Engineer: The binder covers a surface of helices and loops on dihydrofolate reductase from unclassified Candidatus Gracilibacteria.

The target sequence is: MKITAILAMTEKRVIGRDNELAWHIPEDLMRFKNLTLGQVVIMGRNTFFSIPEKFRPLRGRRNIVLTREKIENVECFADISEMLRALKNEQRKIFVIGGASLYNQFFEKNLIDSVELTLLKKDFSGNIFVNEFRQNFEEISRQEFSDGYFISLIRKNG

The starting 71-residue minibinder is: PEEEFKKANLFNANFALMMAEDPEDIEYAIRMYEKLKKRLEKELKKKKDPDTERKLKILKEAFEYFKKLHF

The two are predicted to dock like this:
């Protein structure tokens, strides 16, 4: 089982601002769609409810929400260990798609095998951060676009 | 559904524009876009505000991308 974090951030690791993203980049959202379609997506409760009602759960993907709450029409797990046991036979790619608390939990537990990182050129201000994680990963490629870089990272010494 | 369109913001409007697939999605995305655009334009008529101008520019750029995807 391989788990990939997919996230966008500034150089100071800002991933958001109170109740909305600090930026809106269509190319990044299209990248997200193209990478995750047909796969598994894991998210926190707040991220799930940030998706417009018509589009949640995300169609064409296995949606999993880390929450103690029961949410109609979506798989919920109260903790990461229970979730991982339910995924042991999963053959699809598995993406962690946010929010900050979930990214930080998965990084802290060393559960992330690779990162599809969007690194923004602009220093957008915000109050939602991901903790430092890049020291544990090796960059294997990058592609520049108008607003930043799409960077693929893989775990060091696995 | 009308209550959701009143709550349109850059995130959910952009999300709808980029994730739309079938004709109902496309109609929904256009309505989200139109509601937000009209609200931002009204705000600019009342008070010139750089942040509102930025949001409107971003929204219009997302809509141009949406049009390339579907038309």

What lies on that surface?

Analyst: Hydrophobic target residues, including P26, L29, P52 and F55, bordered by charged ones such as E53, K54 and R59. Nothing here has been made or assayed; structures and outcomes alike are computed.

Engineer: Taking the start as the parent sequence, is the Y28N variant predicted to bind more strongly?

Analyst: No, it is predicted to bind more weakly. In binder helix 3, tyrosine lies against target P52, K54 and F55. Asparagine only grazes K54, and the binder shifts, probably for want of the ring's broad surface.

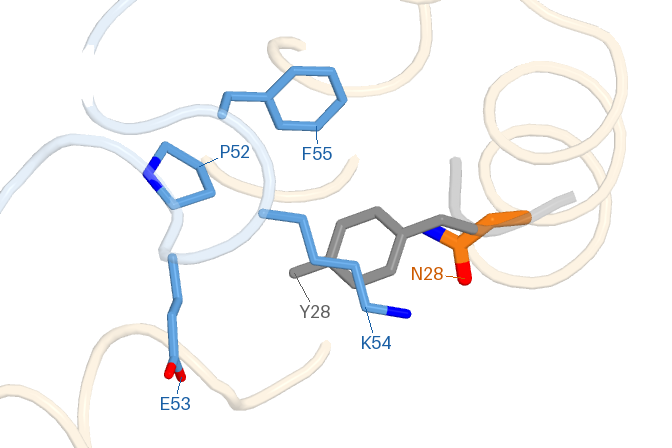
Y28N beside target P52, E53, K54 and F55, with the old side chain gray, the new orange and the target blue. Only one of the repeated predictions is pictured each time, with dashes for its possible hydrogen bonds; the text follows the consensus of the predictions, so the two can differ.

Engineer: Could E4N give the target a stronger partner?

Analyst: No, a weaker one is predicted. This helix 1 glutamate hydrogen-bonds to the backbone of target E53, despite their like charges. The shorter asparagine makes no lasting contact.

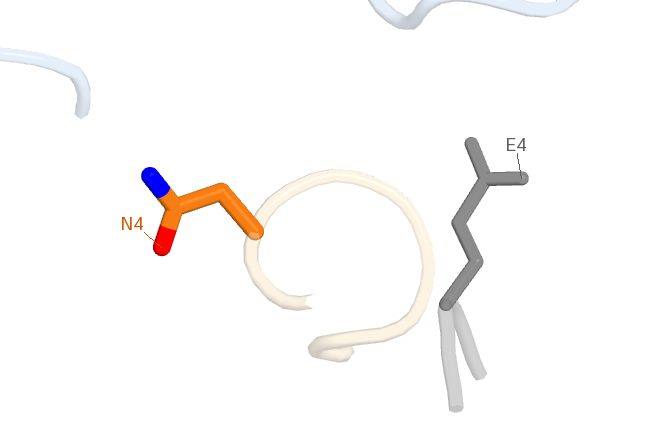
E4N, with the old binder laid onto the new pose.

Engineer: Tell me whether I58D gains or loses affinity.

Analyst: It gains predicted affinity and becomes the parent sequence. In helix 4, isoleucine rests on target H24, whereas aspartate hardly reaches it. The contacts don't explain the gain.

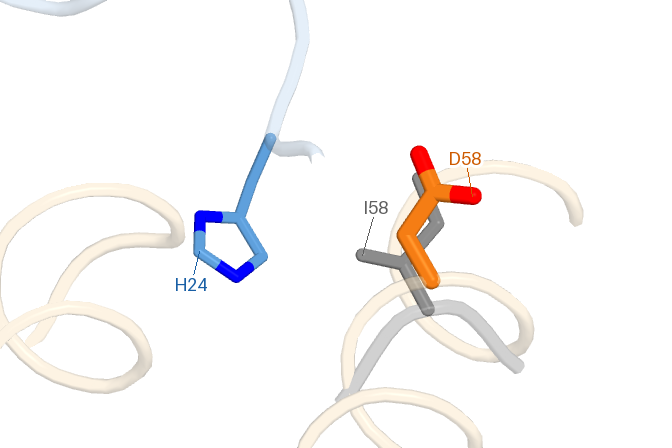
I58D near target H24.

Engineer: Consider Y28N on this parent sequence. Does it raise, lower or preserve binding?

Analyst: It lowers predicted binding sharply. Asparagine hydrogen-bonds to target K54 but abandons P52 and F55, and binder E4 loses its backbone bond. A polar contact seems a poor substitute for the ring.

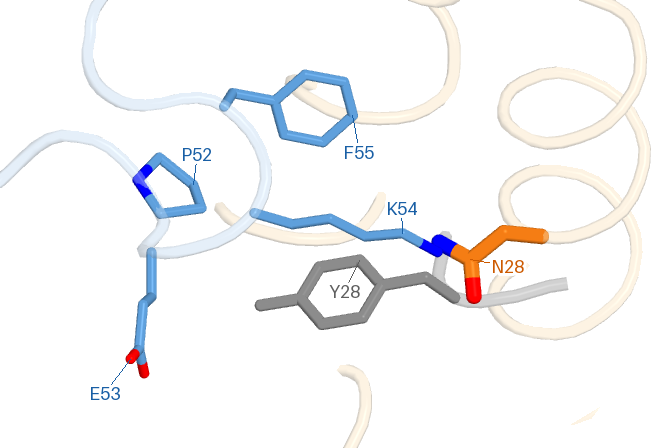
Y28N with target P52, E53, K54 and F55.

Engineer: Does A16L make this a better binder?

Analyst: No, a much worse one in the prediction. Both side chains touch target F55 from helix 2, but with leucine, contacts to target H24, S50 and K54 disappear elsewhere. The extra bulk may unseat the helix.

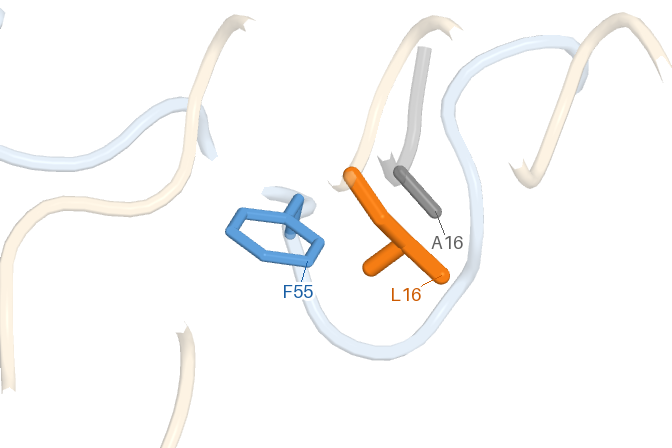
A16L beside target F55.

Engineer: What happens to binding with E41K?

Analyst: Predicted binding is roughly unchanged. Neither residue at this helix 3 position engages the target, which probably makes the charge reversal harmless.

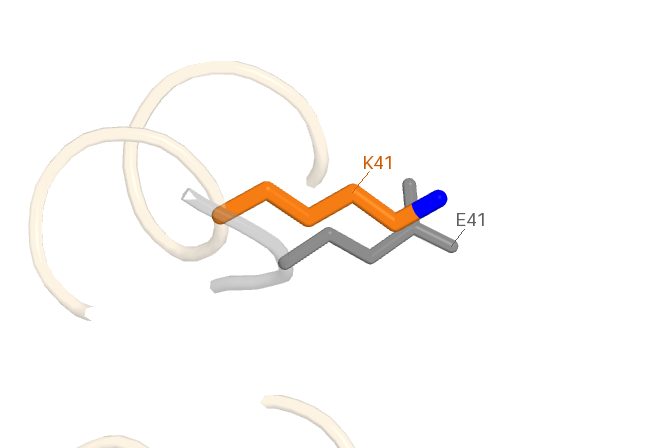
E41K, with no target residue close enough to draw.

Engineer: Is the N12Q variant predicted to bind more strongly?

Analyst: Yes, predicted binding strengthens, and the change is kept. Glutamine in helix 2 retains asparagine's contact with target P52, and its longer reach apparently allows a hydrogen bond to the target's S50 backbone. Binder Y28 also gains one to the backbone of target E53.

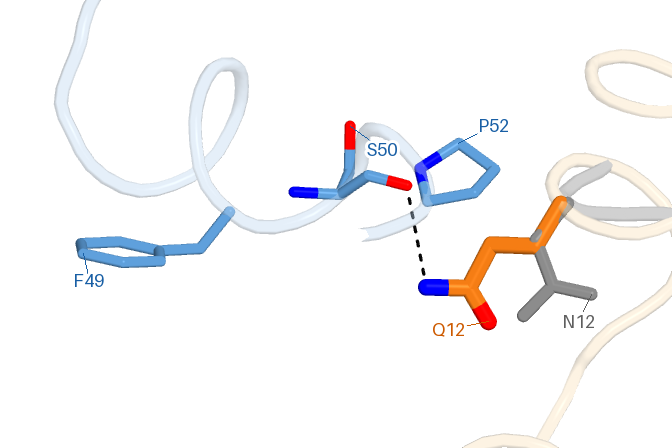
N12Q beside target F49, S50 and P52.

Engineer: Could P1S give the target a stronger partner?

Analyst: No, an equivalent one is predicted. Proline at the binder's tip makes no stable contact. Serine's backbone hydrogen-bonds to target E53, but a bond from a potentially mobile terminus may be worth little.

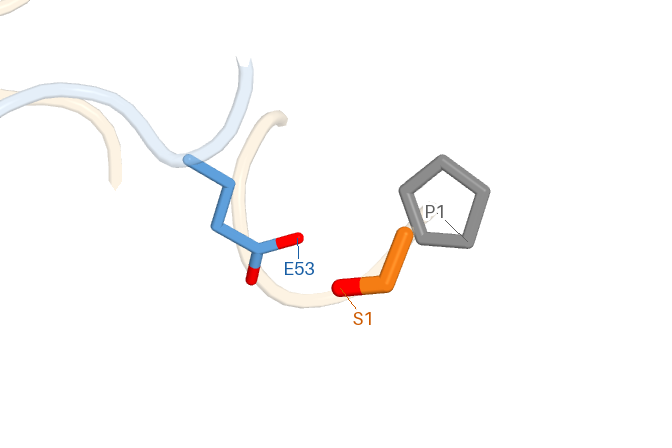
P1S near target E53.

Engineer: Tell me whether Q12N, N14V and D51E together gain or lose affinity.

Analyst: They lose predicted affinity. Position 12 gives up its bond to target S50. In helix 2, V14 trades a hydrogen bond with target H24 for added contact with P26 and L29, while position 51 in helix 4 keeps its salt bridge to target R17. Undoing N12Q is a plausible cause, though it isn't isolated here.

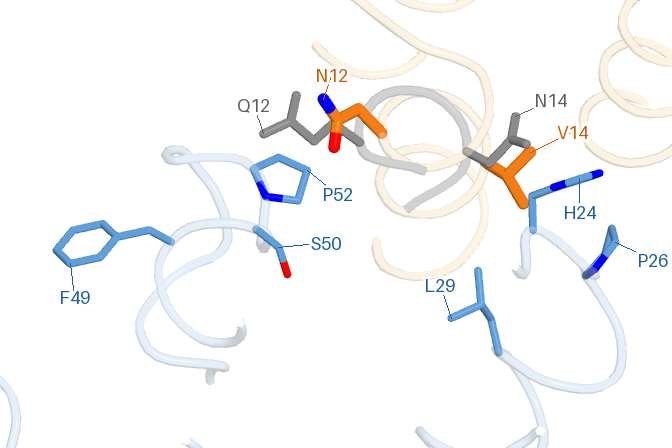
N14V and Q12N among target H24, P26, L29, F49, S50 and P52.

Engineer: Consider E4H. Does it raise, lower or preserve binding?

Analyst: It lowers predicted binding. Histidine still hydrogen-bonds to target E53, but the backbone bonds to that residue from binder positions 4 and 28 are gone. The bond's geometry seems to matter.

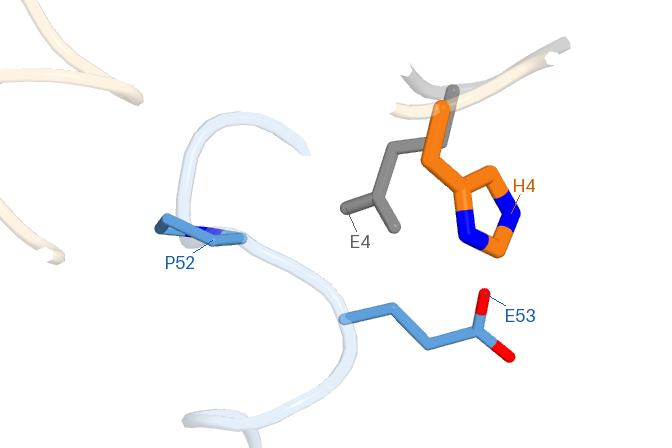
E4H beside target P52 and E53.

Engineer: Does Y65V make this a better binder?

Analyst: No, it is predicted to be no different. Valine in helix 4 meets target P26 as tyrosine does, so the ring looks dispensable here.

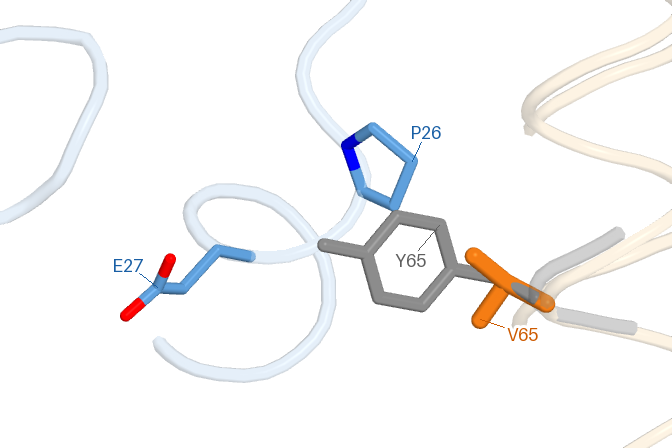
Y65V near target P26 and E27.

Engineer: What happens with Q12E, E24D and M32L together?

Analyst: Predicted binding gets much weaker. E12 loses the bond to the target's S50 backbone, perhaps because a carboxylate cannot donate hydrogen as an amide can. In helix 3, D24 loses the salt bridge to target K54, and L32 leaves target P52. Their separate costs are unknown.

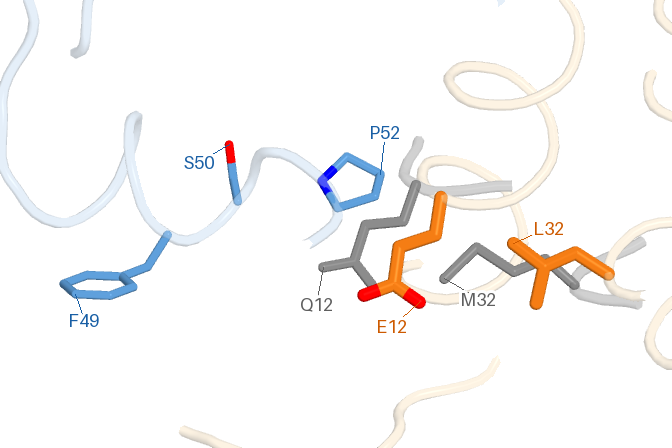
Q12E and M32L near target F49, S50 and P52.

Engineer: Is the R54L variant predicted to bind more strongly?

Analyst: No, predicted binding is comparable. This helix 4 arginine hydrogen-bonds to the backbone of target A22, while leucine makes no regular contact. That bond appears expendable.

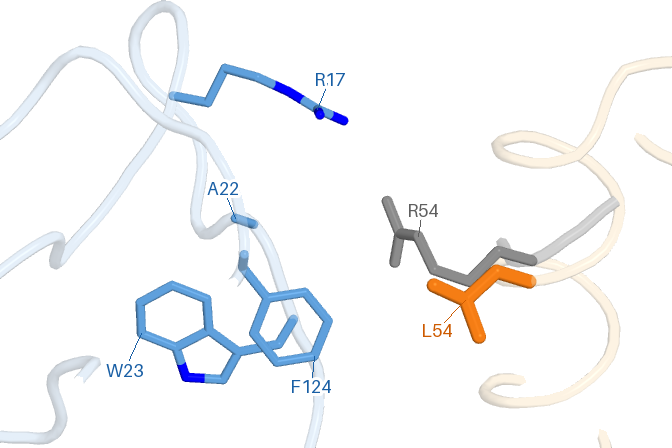
R54L near target R17, A22, W23 and F124.

Engineer: Could E4D, M18I and Y28M together give the target a stronger partner?

Analyst: No, a far weaker one is predicted. D4 loses touch with target E53, and M28 keeps target K54 and F55 but loses P52 and the E53 backbone bond. In helix 2, I18 retains target P26 and L29 and adds M30. The losses at 4 and 28 echo earlier variants, but blame can't be apportioned.

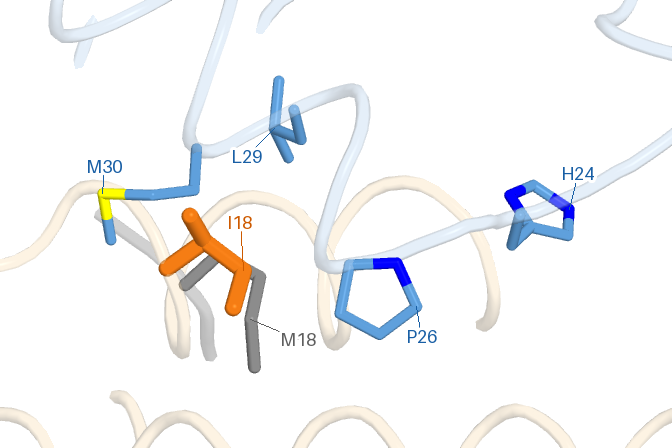
M18I among target H24, P26, L29 and M30.

Engineer: Tell me whether N14V, E27K and Y65V together gain or lose affinity.

Analyst: They gain predicted affinity, and all three enter the parent sequence. V14 swaps asparagine's hydrogen bond to target H24 for nonpolar contact with H24 and P26. Position 27 in helix 3 stays clear of the target, V65 still meets P26, and the salt bridges to target K54 lapse. V14 may help, but it also appears in a weaker combination and is never isolated.

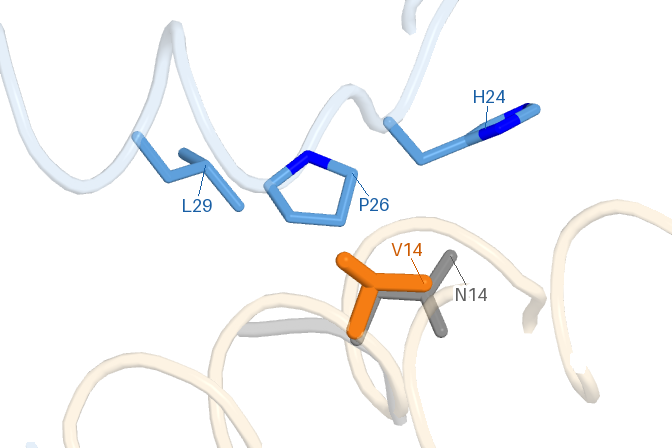
N14V beside target H24, P26 and L29.

Engineer: Consider E4R. Does it raise, lower or preserve binding?

Analyst: It lowers predicted binding. Arginine touches target E53 and removes the like-charge pairing, yet loses the backbone hydrogen bond. That bond apparently outweighs charge matching.

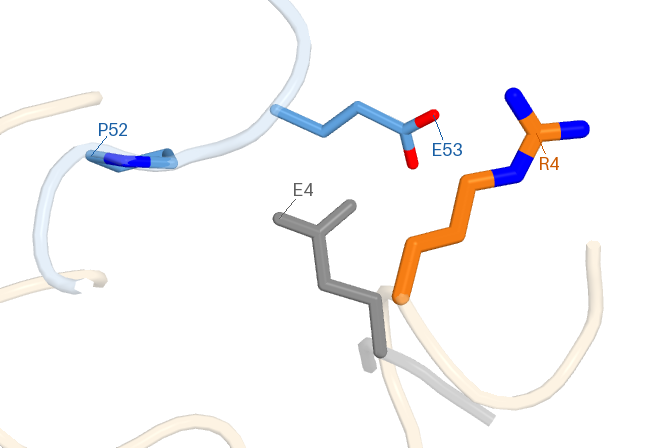
E4R beside target P52 and E53.

Engineer: Do E4I, Q12V and D25E together make a better binder?

Analyst: No, a much worse one by prediction. The nonpolar I4 and V12 side chains cannot keep the bonds to the backbones of target E53 and S50. In helix 3, E25 retains target F55 and the R59 salt bridge but leaves K54. The lost hydrogen bonds are likely culprits, though the changes come together.

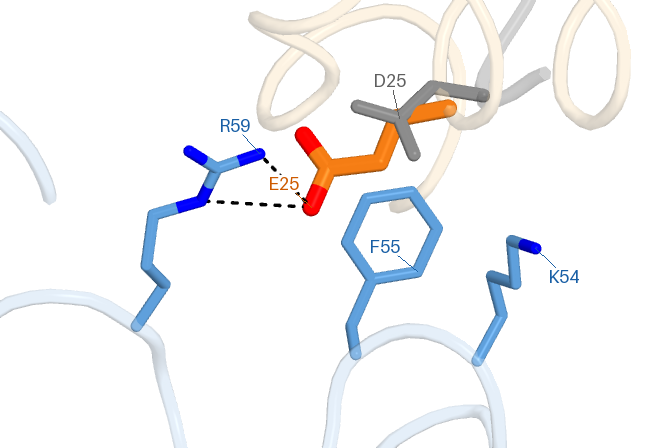
D25E beside target K54, F55 and R59.

Engineer: What happens with P23E, L44I and V65Y together?

Analyst: Predicted binding hardly moves. Positions 23 and 44 in helix 3 stay off the target, and tyrosine meets target P26 just as valine does.

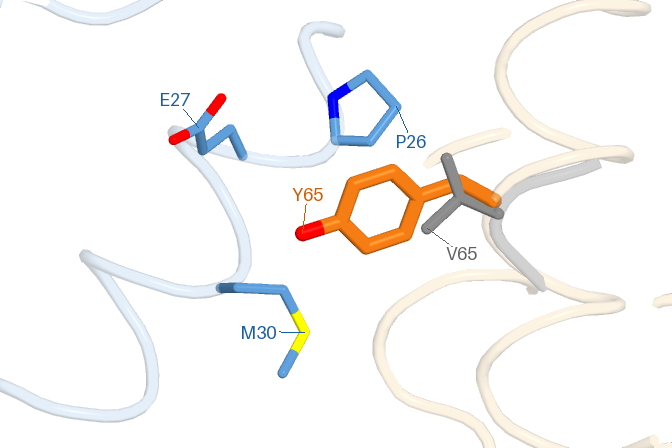
V65Y near target P26, E27 and M30.

Engineer: Is the E24A variant predicted to bind more strongly?

Analyst: No, it is predicted to be comparable. In this parent sequence the glutamate only brushes target K54, as does alanine, so there seems little to lose.

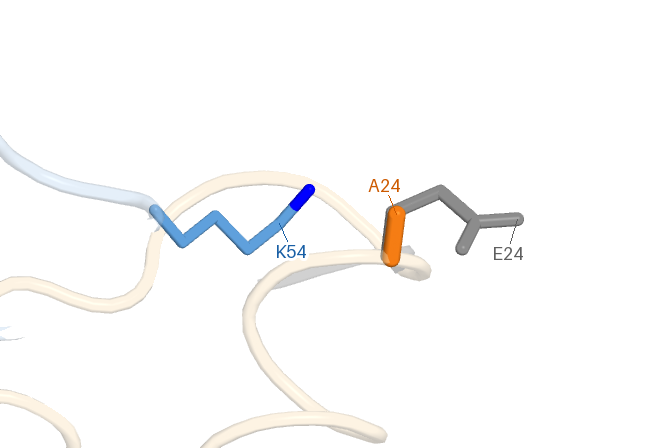
E24A near target K54.

Engineer: Which design is best overall?

Analyst: The one carrying N12Q, N14V, E27K, I58D and Y65V. It is predicted to bind far better than the start, with a confidently modelled interface.

Its sequence is: PEEEFKKANLFQAVFALMMAEDPEDIKYAIRMYEKLKKRLEKELKKKKDPDTERKLKDLKEAFEVFKKLHF

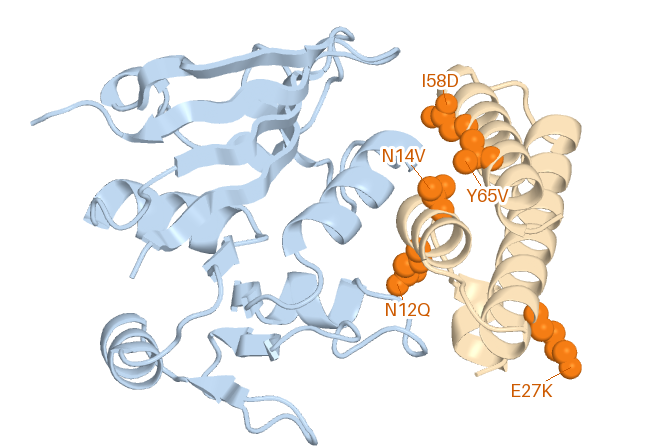
The final complex, with the target pale blue, the binder pale orange and side chains that differ from the start as orange spheres.

Engineer: What does this target want from a binder?

Analyst: The predictions favor a close grip on the target's S50 to F55 stretch. That means glutamate at binder position 4 and glutamine at 12 to bond with its backbone, tyrosine at 28 to cover target P52, K54 and F55, and a small alanine at 16 against F55.

Binder F11, F15, M18 and M19 supply further hydrophobic contact, while E21, D25 and D51 pair with target K33, R59 and R17, though none of these is varied alone. Aspartate is favored over isoleucine at binder position 58, for unclear reasons, and valine at 14 only as part of a combination. Positions 1, 24, 41, 54 and 65 tolerate the single changes tried.

The predictions argue against adding bulk at 16, removing the ring at 28, shortening Q12, or replacing E4 merely because it sits beside a like charge.